Mutating a nanobody against the mRNA interferase HigB

The target is the mRNA interferase HigB from Cytophagales.

Target sequence: MNVISYATIREYYEAHATAKPYLIDWYKITRKAQWNSVQAIRQDFPKAEMVVDGKVVFNMKANDYRLVALVWFKAKRVYVLWIGTHAEYSKIEIKDL

Starting nanobody, numbered sequentially along the chain: EVQLLESGGGEVQPGGSLRLSCAASGFTVSSYDMSWYRQAPGKQREWVSTIATDGGTPYAESVKGRFTISRDNAKNTLYLQMSSLRAEDTAVYYCAREVGPDDDDDDLDGAGVWGQGTLVTVKP

Modelled complex:
Amino acid sequence: MNVISYATIREYYEAHATAKPYLIDWYKITRKAQWNSVQAIRQDFPKAEMVVDGKVVFNMKANDYRLVALVWFKAKRVYVLWIGTHAEYSKIEIKDL
Amino acid sequence: EVQLLESGGGEVQPGGSLRLSCAASGFTVSSYDMSWYRQAPGKQREWVSTIATDGGTPYAESVKGRFTISRDNAKNTLYLQMSSLRAEDTAVYYCAREVGPDDDDDDLDGAGVWGQGTLVTVKP
Repeated sequence: MNVISYATIREYYEAHATAKPYLIDWYKITRKAQWNSVQAIRQDFPKAEMVVDGKVVFNMKANDYRLVALVWFKAKRVYVLWIGTHAEYSKIEIKDL
Repeated sequence: EVQLLESGGGEVQPGGSLRLSCAASGFTVSSYDMSWYRQAPGKQREWVSTIATDGGTPYAESVKGRFTISRDNAKNTLYLQMSSLRAEDTAVYYCAREVGPDDDDDDLDGAGVWGQGTLVTVKP
């Protein structure tokens, strides 16, 4: 999948060092993946959830961090919309990302 | 040398319009996914829109219906047409050439090519 973008991930983990290894692993797995369905995503990330309008929530570091991305299966592109902690995630509206 | 040079930023009243330009050199814009990002003071950089090599133009929800991404292949230039501007659109806007799926992931420190940004200020 083409990930838009690594810079978004890097800026987050430069400010949140504990997240770095998990975001780098997510990026490397996702960039090499060829997902055609949510089931394919769950082979790589078993706790991933499709939420609304093609948005998928990824859980990292035993649910400490969340990444929300827009996944376009036909275009093979993943747009990173939001990264944050589990606590911050409970305060956002995914439909507004 | 690969370069991206943004222009067209400035001060505008709420409800106003601006067109941002991103002149590219050293590569062909139509061969890459090209994006706009923005960074407001004290916030992380956020994705705004992409014009993909397959012609797709997704937008962040906060700008959908108000912003239009486009390119002029003859001028090798990316554009962002902004309308119905709001105070929350105040930010430095960056254009970017995205890393392709076939690029070597060992070059993560050099991932993507970025301009230096152009400031958009929406005055109350």

All structures and binding outcomes here are computed predictions, with no measurements behind them.

Probably, p.Glu98Lys leaves the binder holding the target far less tightly, going by the prediction. In the parent, here the starting nanobody, Glu98 of CDR3 rests against target Ile4. The variant has no reliable bound structure, so we can only infer that the reversed charge or longer side chain fits poorly.

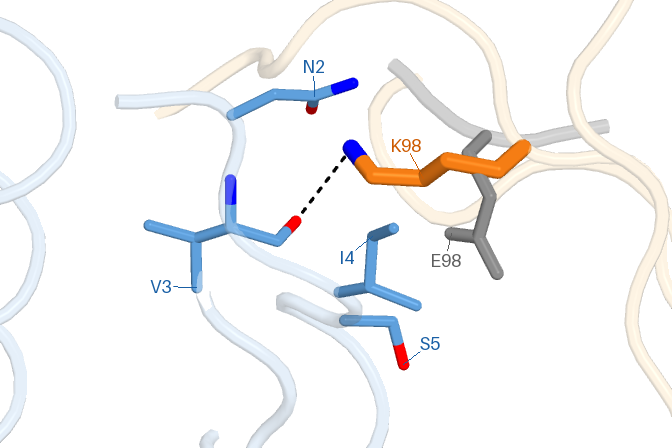
Mutation p.Glu98Lys near target Asn2, Ile4 and Ser5, with the old side chain gray, the new one orange and target residues blue. Here and below, any dashes link polar atoms that lie close in one sampled model; some don't hold up in repeat predictions, and the text doesn't count them.

When you put p.Val99Asn/p.Leu108Phe into the binder, predicted affinity holds. In CDR3, Asn99 turns a glancing contact with target Asn2 into a backbone hydrogen bond, while Phe108 adds target Ile24 and Lys28 to leucine's partners, Tyr6 and Tyr27. Binder Ala111 loses target Tyr6, perhaps offsetting these gains, and the parent stays.

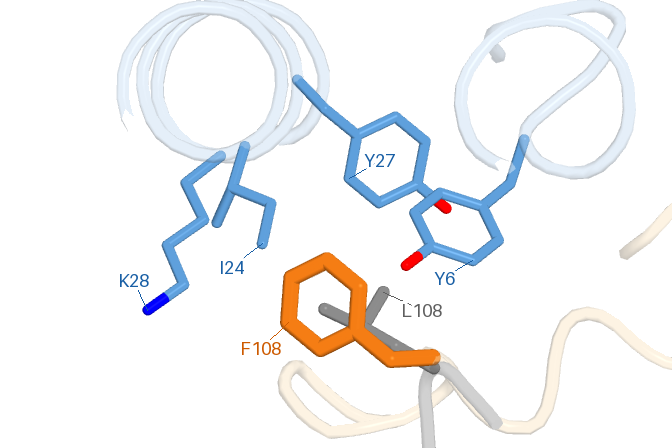
Mutation p.Leu108Phe beside target Tyr6, Ile24, Tyr27 and Lys28.

It would seem that p.Tyr32Ala/p.Val99Gly/p.Leu108Ile/p.Gly112Asp leaves predicted affinity lower. Position 32 in CDR1 has no lasting contact either way, Gly99 and Asp112 only graze the target, and Ile108 covers the same patch that phenylalanine does. However, binder Gly100 and Asp103 lose their backbone hydrogen bonds to target Arg31, and binder Ala111 leaves target Tyr6, suggesting a less well seated CDR3.

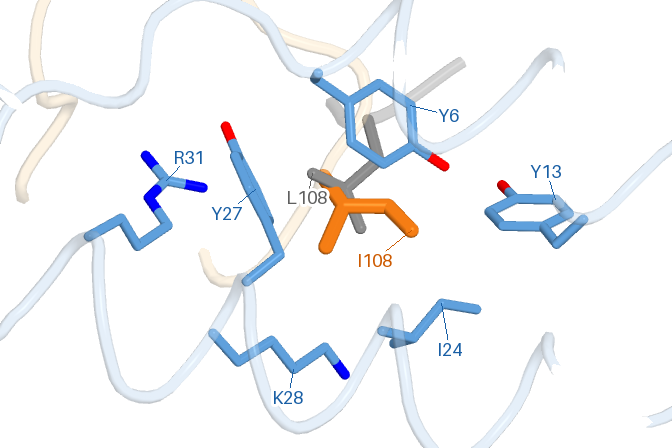
Mutation p.Leu108Ile among target Tyr6, Ile24, Tyr27, Lys28 and Arg31.

Probably, p.Ala52Leu/p.Asp54Gly/p.Val99Leu/p.Pro101Asp leaves modelled binding far weaker. In the parent's CDR2, Ala52 lies against target Arg77 and Asp54 forms a salt bridge with it, while Val99 and Pro101 of CDR3 sit by target Asn2. Both regions change at once and no convincing complex emerges, so the blame cannot be assigned.

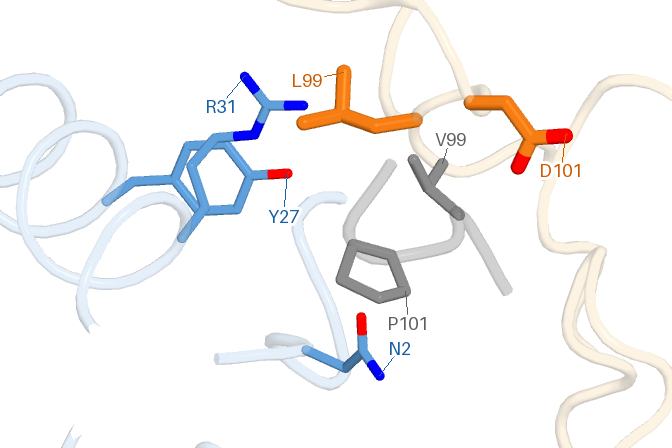
Mutations p.Val99Leu/p.Pro101Asp near target Asn2, Tyr27 and Arg31.

When you put p.Asp109Glu into the binder, computed affinity stays about level. The longer CDR3 acid still only brushes target Arg10, as the aspartate does, and the mutation is not kept.

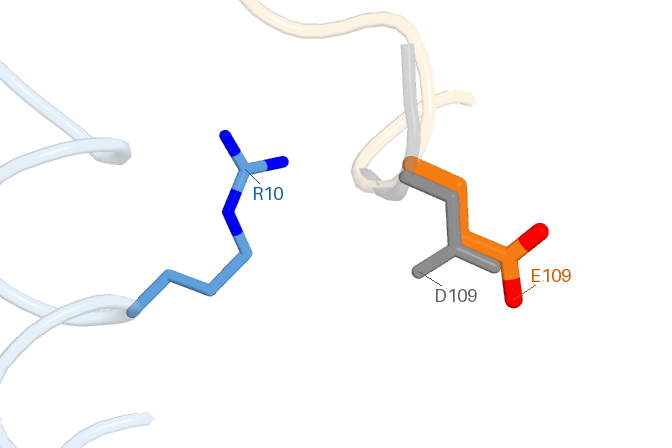
Mutation p.Asp109Glu beside target Arg10.

It would seem that p.Ser35Lys/p.Pro58Ile/p.Gly100Leu/p.Leu108Ile leaves expected affinity far lower. The parent's Ser35 in CDR1 skims target Ile4, its Pro58 in CDR2 rests on target Trp72 and Tyr79, and its Gly100 and Leu108 meet target Arg31, Tyr6 and Tyr27. A long, charged lysine beside a hydrophobic residue is one suspect, but the variant cannot be placed reliably enough to tell.

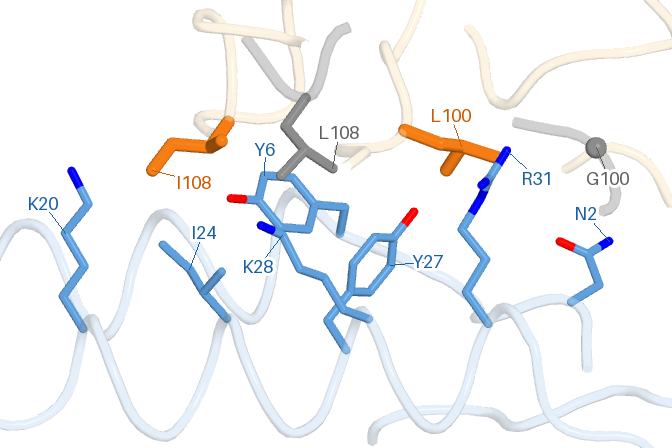
Mutations p.Gly100Leu/p.Leu108Ile near target Asn2, Tyr6, Tyr27 and Arg31.

Probably, p.Thr50Ser/p.Gly100Met leaves the binder gripping more tightly in the prediction, and this variant becomes the parent. Without threonine's methyl group, Ser50 in CDR2 only grazes target Tyr79 and Ile4, and Met100 gives up the backbone hydrogen bond to target Arg31. Binder Leu108 gains target Lys28, but binder Asp54, Asp103 and Ala111 lose their respective interactions with target Arg77, Arg31 and Tyr6. The contacts do not explain the improvement.

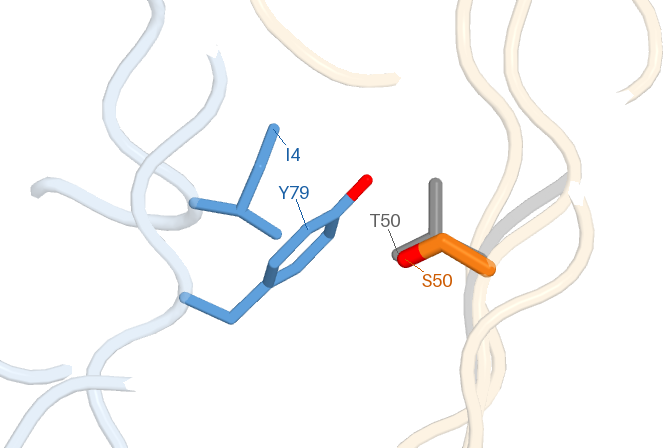
Mutation p.Thr50Ser beside target Ile4 and Tyr79.

When you put p.Ala52Arg into this parent, predicted affinity falls steeply. Binder Ala52 sits against target Arg77, so an arginine plausibly brings both crowding and charge repulsion, although there is no dependable structure to check.

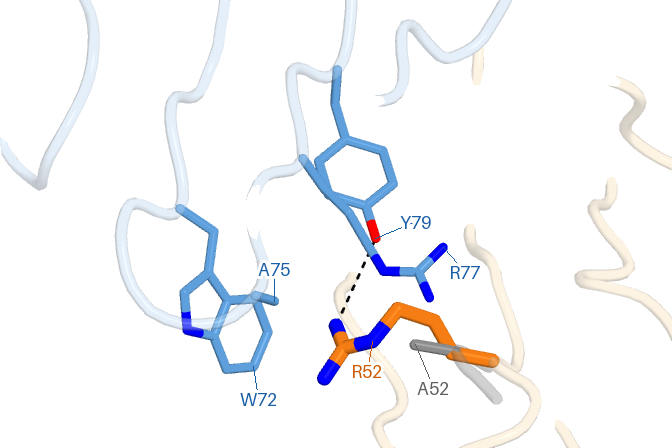
Mutation p.Ala52Arg near target Trp72, Ala75, Arg77 and Tyr79.

It would seem that p.Asp33Glu/p.Ala52Ser leaves computed affinity far lower. Glu33 in CDR1 keeps the salt bridge to target Arg77 and adds packing with target Ile4 and a hydrogen bond to target Tyr79. Yet Ser52 hardly reaches the arginine, and binder Thr53 loses its hydrogen bond to it. The exact fit around that arginine may matter more than extra contacts.

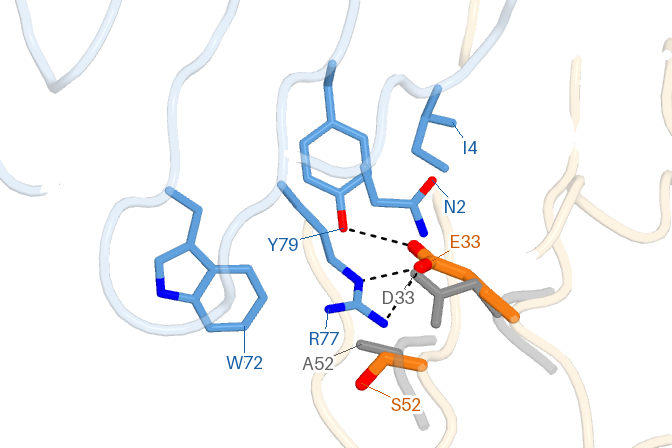
Mutations p.Asp33Glu/p.Ala52Ser near target Ile4, Arg77 and Tyr79.

Probably, p.Gly112His leaves modelled binding just as tight. The histidine brushes target Ser5 and Ala7, where glycine makes no lasting contact. Binder Asp33 gains a hydrogen bond to target Asn2, and binder Asp103 and Asp105 engage target Arg31, while binder Leu108 loses target Lys28. The rearrangement brings no clear benefit, and the parent stays.

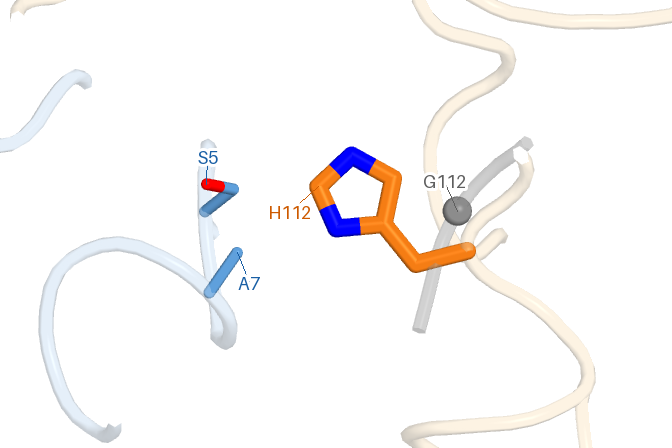
Mutation p.Gly112His beside target Ser5 and Ala7.

When you put p.Ser50Met/p.Gly56Phe/p.Pro58Met/p.Val99Gln into the binder, expected affinity drops sharply. The parent's small CDR2 residues face target Trp72 and Tyr79, and its Val99 grazes target Asn2. Larger side chains may not fit against that aromatic surface, but no trustworthy complex is available to show it.

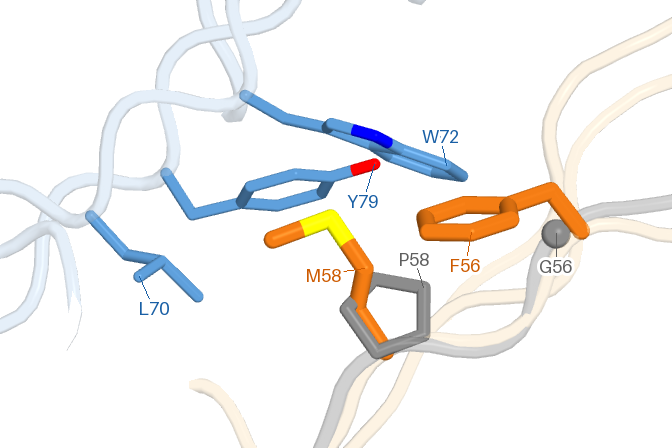
Mutations p.Gly56Phe/p.Pro58Met laid onto the parent's pose, near target Leu70, Trp72 and Tyr79.

It would seem that p.Asp109Glu, now on the parent carrying Ser50 and Met100, leaves predicted affinity where it was. Neither acid keeps a steady hold on the target in this background, and the mutation is not carried forward.

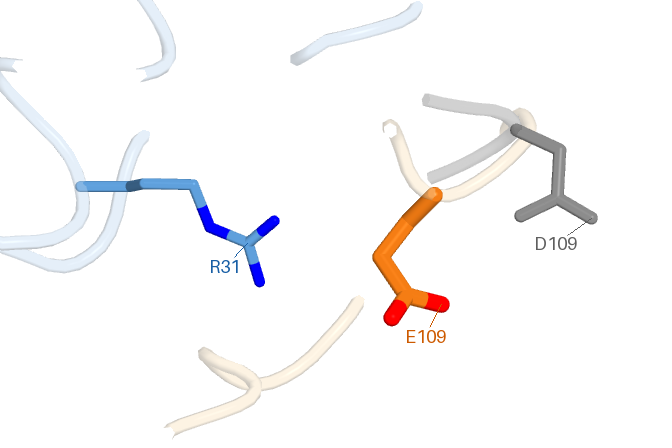
Mutation p.Asp109Glu shown with target Arg31.

Probably, p.Asp33Thr leaves computed binding far weaker. Threonine is uncharged and cannot replace the salt bridge from binder Asp33 to target Arg77. The variant finds no well-defined position on the target, which suggests that this charge pair anchors the interface.

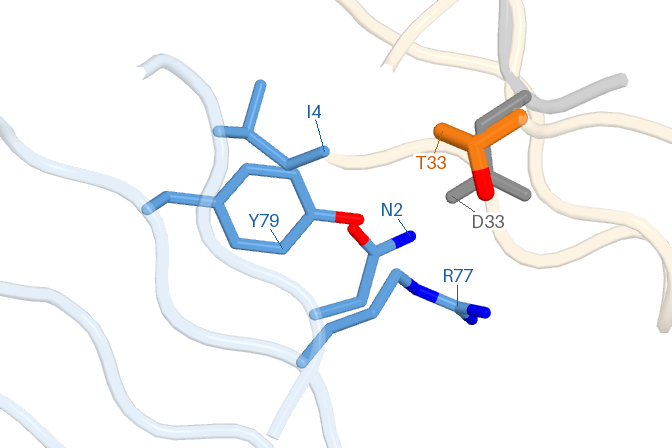
Mutation p.Asp33Thr near target Asn2, Ile4, Arg77 and Tyr79.

When you put p.Met100Gly/p.Leu108Phe/p.Asp109Glu/p.Gly112His into the binder, predicted affinity rises, giving a new parent. Phe108 lies against target Tyr6 and Tyr27, replacing leucine's backbone hydrogen bond to Tyr6 and its contact with Lys28. Position 109, previously unengaged, now packs against target Tyr6 and forms a salt bridge with target Arg10. Gly100 and His112 touch only lightly, and binder Asp103 regains its backbone hydrogen bond to target Arg31. Since Glu109 and His112 are each neutral alone, the CDR3 changes may work together, and none can take sole credit.

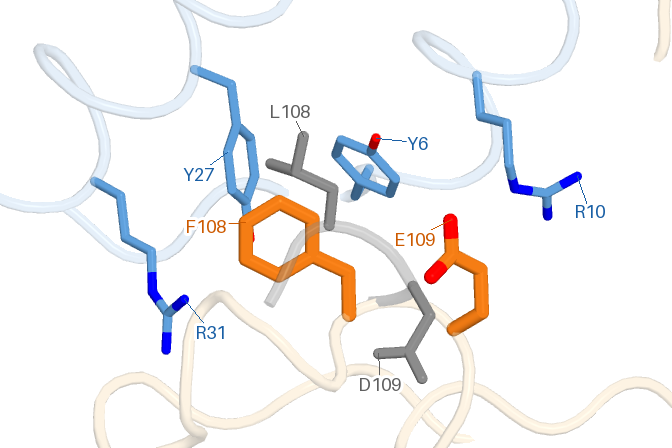
Mutations p.Leu108Phe/p.Asp109Glu near target Tyr6, Arg10, Tyr27 and Arg31, with the old binder laid onto the new pose.

It would seem that p.Asp102Trp/p.Phe108Trp leaves modelled affinity lower. Trp102 makes a backbone hydrogen bond to target Arg31 that the aspartate lacks, and Trp108 adds target Lys28 to the two tyrosines. These contacts do not account for the loss, though two bulky indoles may strain the loop.

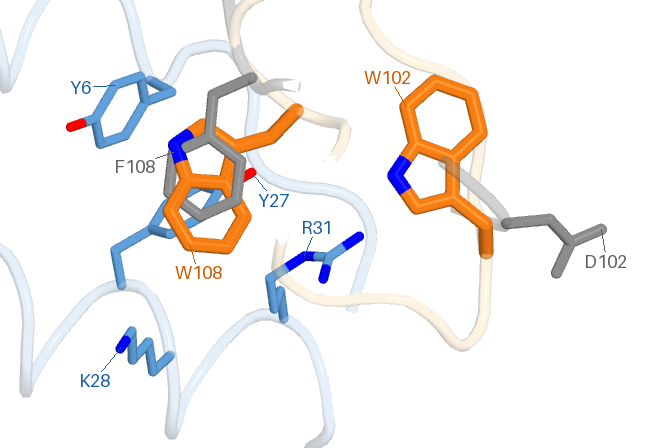
Mutations p.Asp102Trp/p.Phe108Trp near target Tyr6, Tyr27, Lys28 and Arg31.

Probably, p.Thr53Tyr/p.Pro58Ile/p.Asp103Val/p.His112Ile leaves predicted binding far looser. Tyr53 loses threonine's hydrogen bond to target Arg77, Ile58 and Val103 keep their predecessors' contacts, and Ile112 settles on target Tyr6 and Ala7. The whole binder shifts: its Asp33 trades the salt bridge with target Arg77 for contacts with Asn2 and Ile4, and its framework Trp47 leaves target Tyr79 and Leu81. Those losses likely outweigh the new packing.

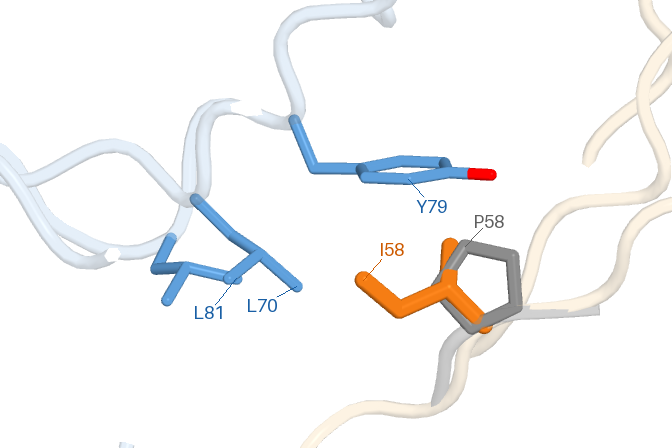
Mutation p.Pro58Ile near target Leu70, Tyr79 and Leu81, with the old binder laid onto the new pose.

When you put p.Ser50Thr into the binder, computed affinity falls. Threonine restores packing against target Tyr79, and binder Asp54 regains its salt bridge to target Arg77, so the contacts alone would suggest the opposite. This reversion does isolate position 50, showing that serine is favored in this background.

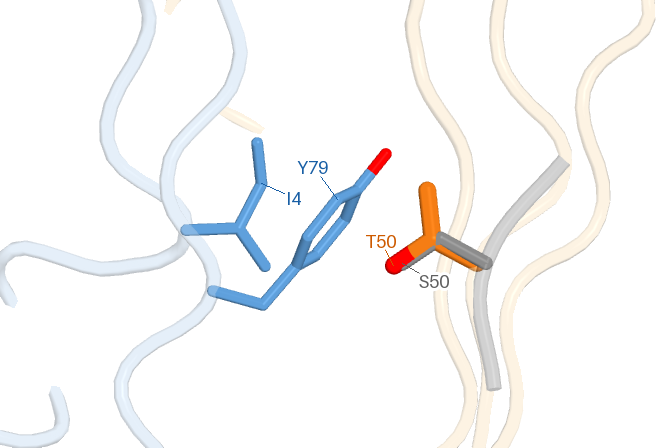
Mutation p.Ser50Thr beside target Ile4 and Tyr79.

It would seem that p.Val99Asn leaves predicted affinity higher, and the mutation is kept. Asn99 makes a backbone hydrogen bond to target Asn2, which valine only skims. Further along CDR3, Asp104 gains a backbone hydrogen bond to target Arg31, and Asp105 a salt bridge to target Lys32. Asparagine may help seat this acidic loop against the basic helix, though context appears to matter, since pairing it with Phe108 in the starting nanobody is neutral.

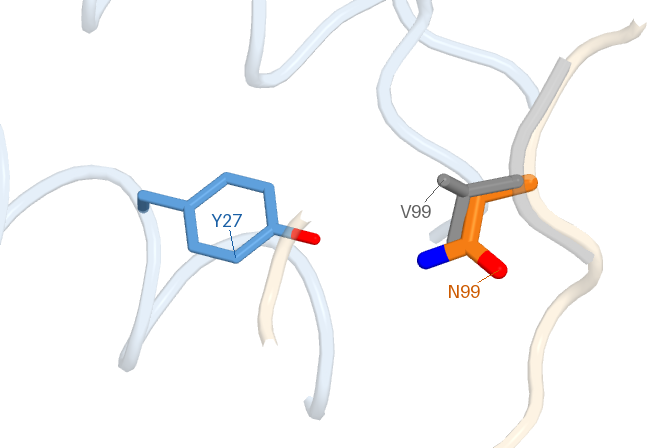
Mutation p.Val99Asn shown with target Tyr27.

This variant is the best design overall. It carries p.Thr50Ser/p.Val99Asn/p.Leu108Phe/p.Asp109Glu/p.Gly112His, has a confidently modelled interface, and is predicted to bind far better than the starting nanobody.

Final sequence: EVQLLESGGGEVQPGGSLRLSCAASGFTVSSYDMSWYRQAPGKQREWVSSIATDGGTPYAESVKGRFTISRDNAKNTLYLQMSSLRAEDTAVYYCARENGPDDDDDDFEGAHVWGQGTLVTVKP

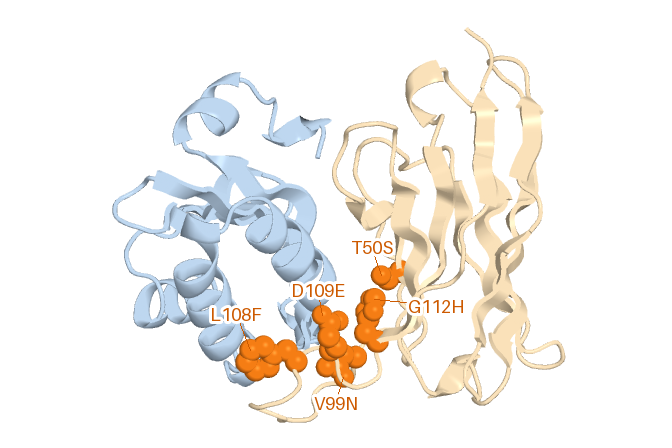
The final complex, with the target pale blue, the binder pale orange and side chains that differ from the start as orange spheres.

The predictions favor a binder that surrounds target Arg77 with compact residues: an aspartate at 33 for the salt bridge, an alanine at 52 for close packing and a threonine at 53 for a hydrogen bond. Nearby, binder Trp47 and Pro58 cover target Tyr79, serine is preferred to threonine at 50, and binder Glu98 rests on target Ile4. The framework also contributes Tyr37, Arg45, Glu61 and Trp114, which meet target Ser5, Glu11, Leu97 and Ala7 respectively, although no variant tests them.

In CDR3, the favored combination puts asparagine at 99 by target Asn2, phenylalanine at 108 against target Tyr6 and Tyr27, aspartate at 105 by target Arg31 and Lys32, and glutamate at 109 by target Arg10. The predictions argue against a positive charge at binder position 52 or 98 and against losing the acid at 33. Less certainly, because those mutations come in groups, they also disfavor bulky residues in CDR2 and paired tryptophans at 102 and 108. Extra contacts alone are a poor guide to predicted affinity, especially when they come at the expense of the fit around target Arg77.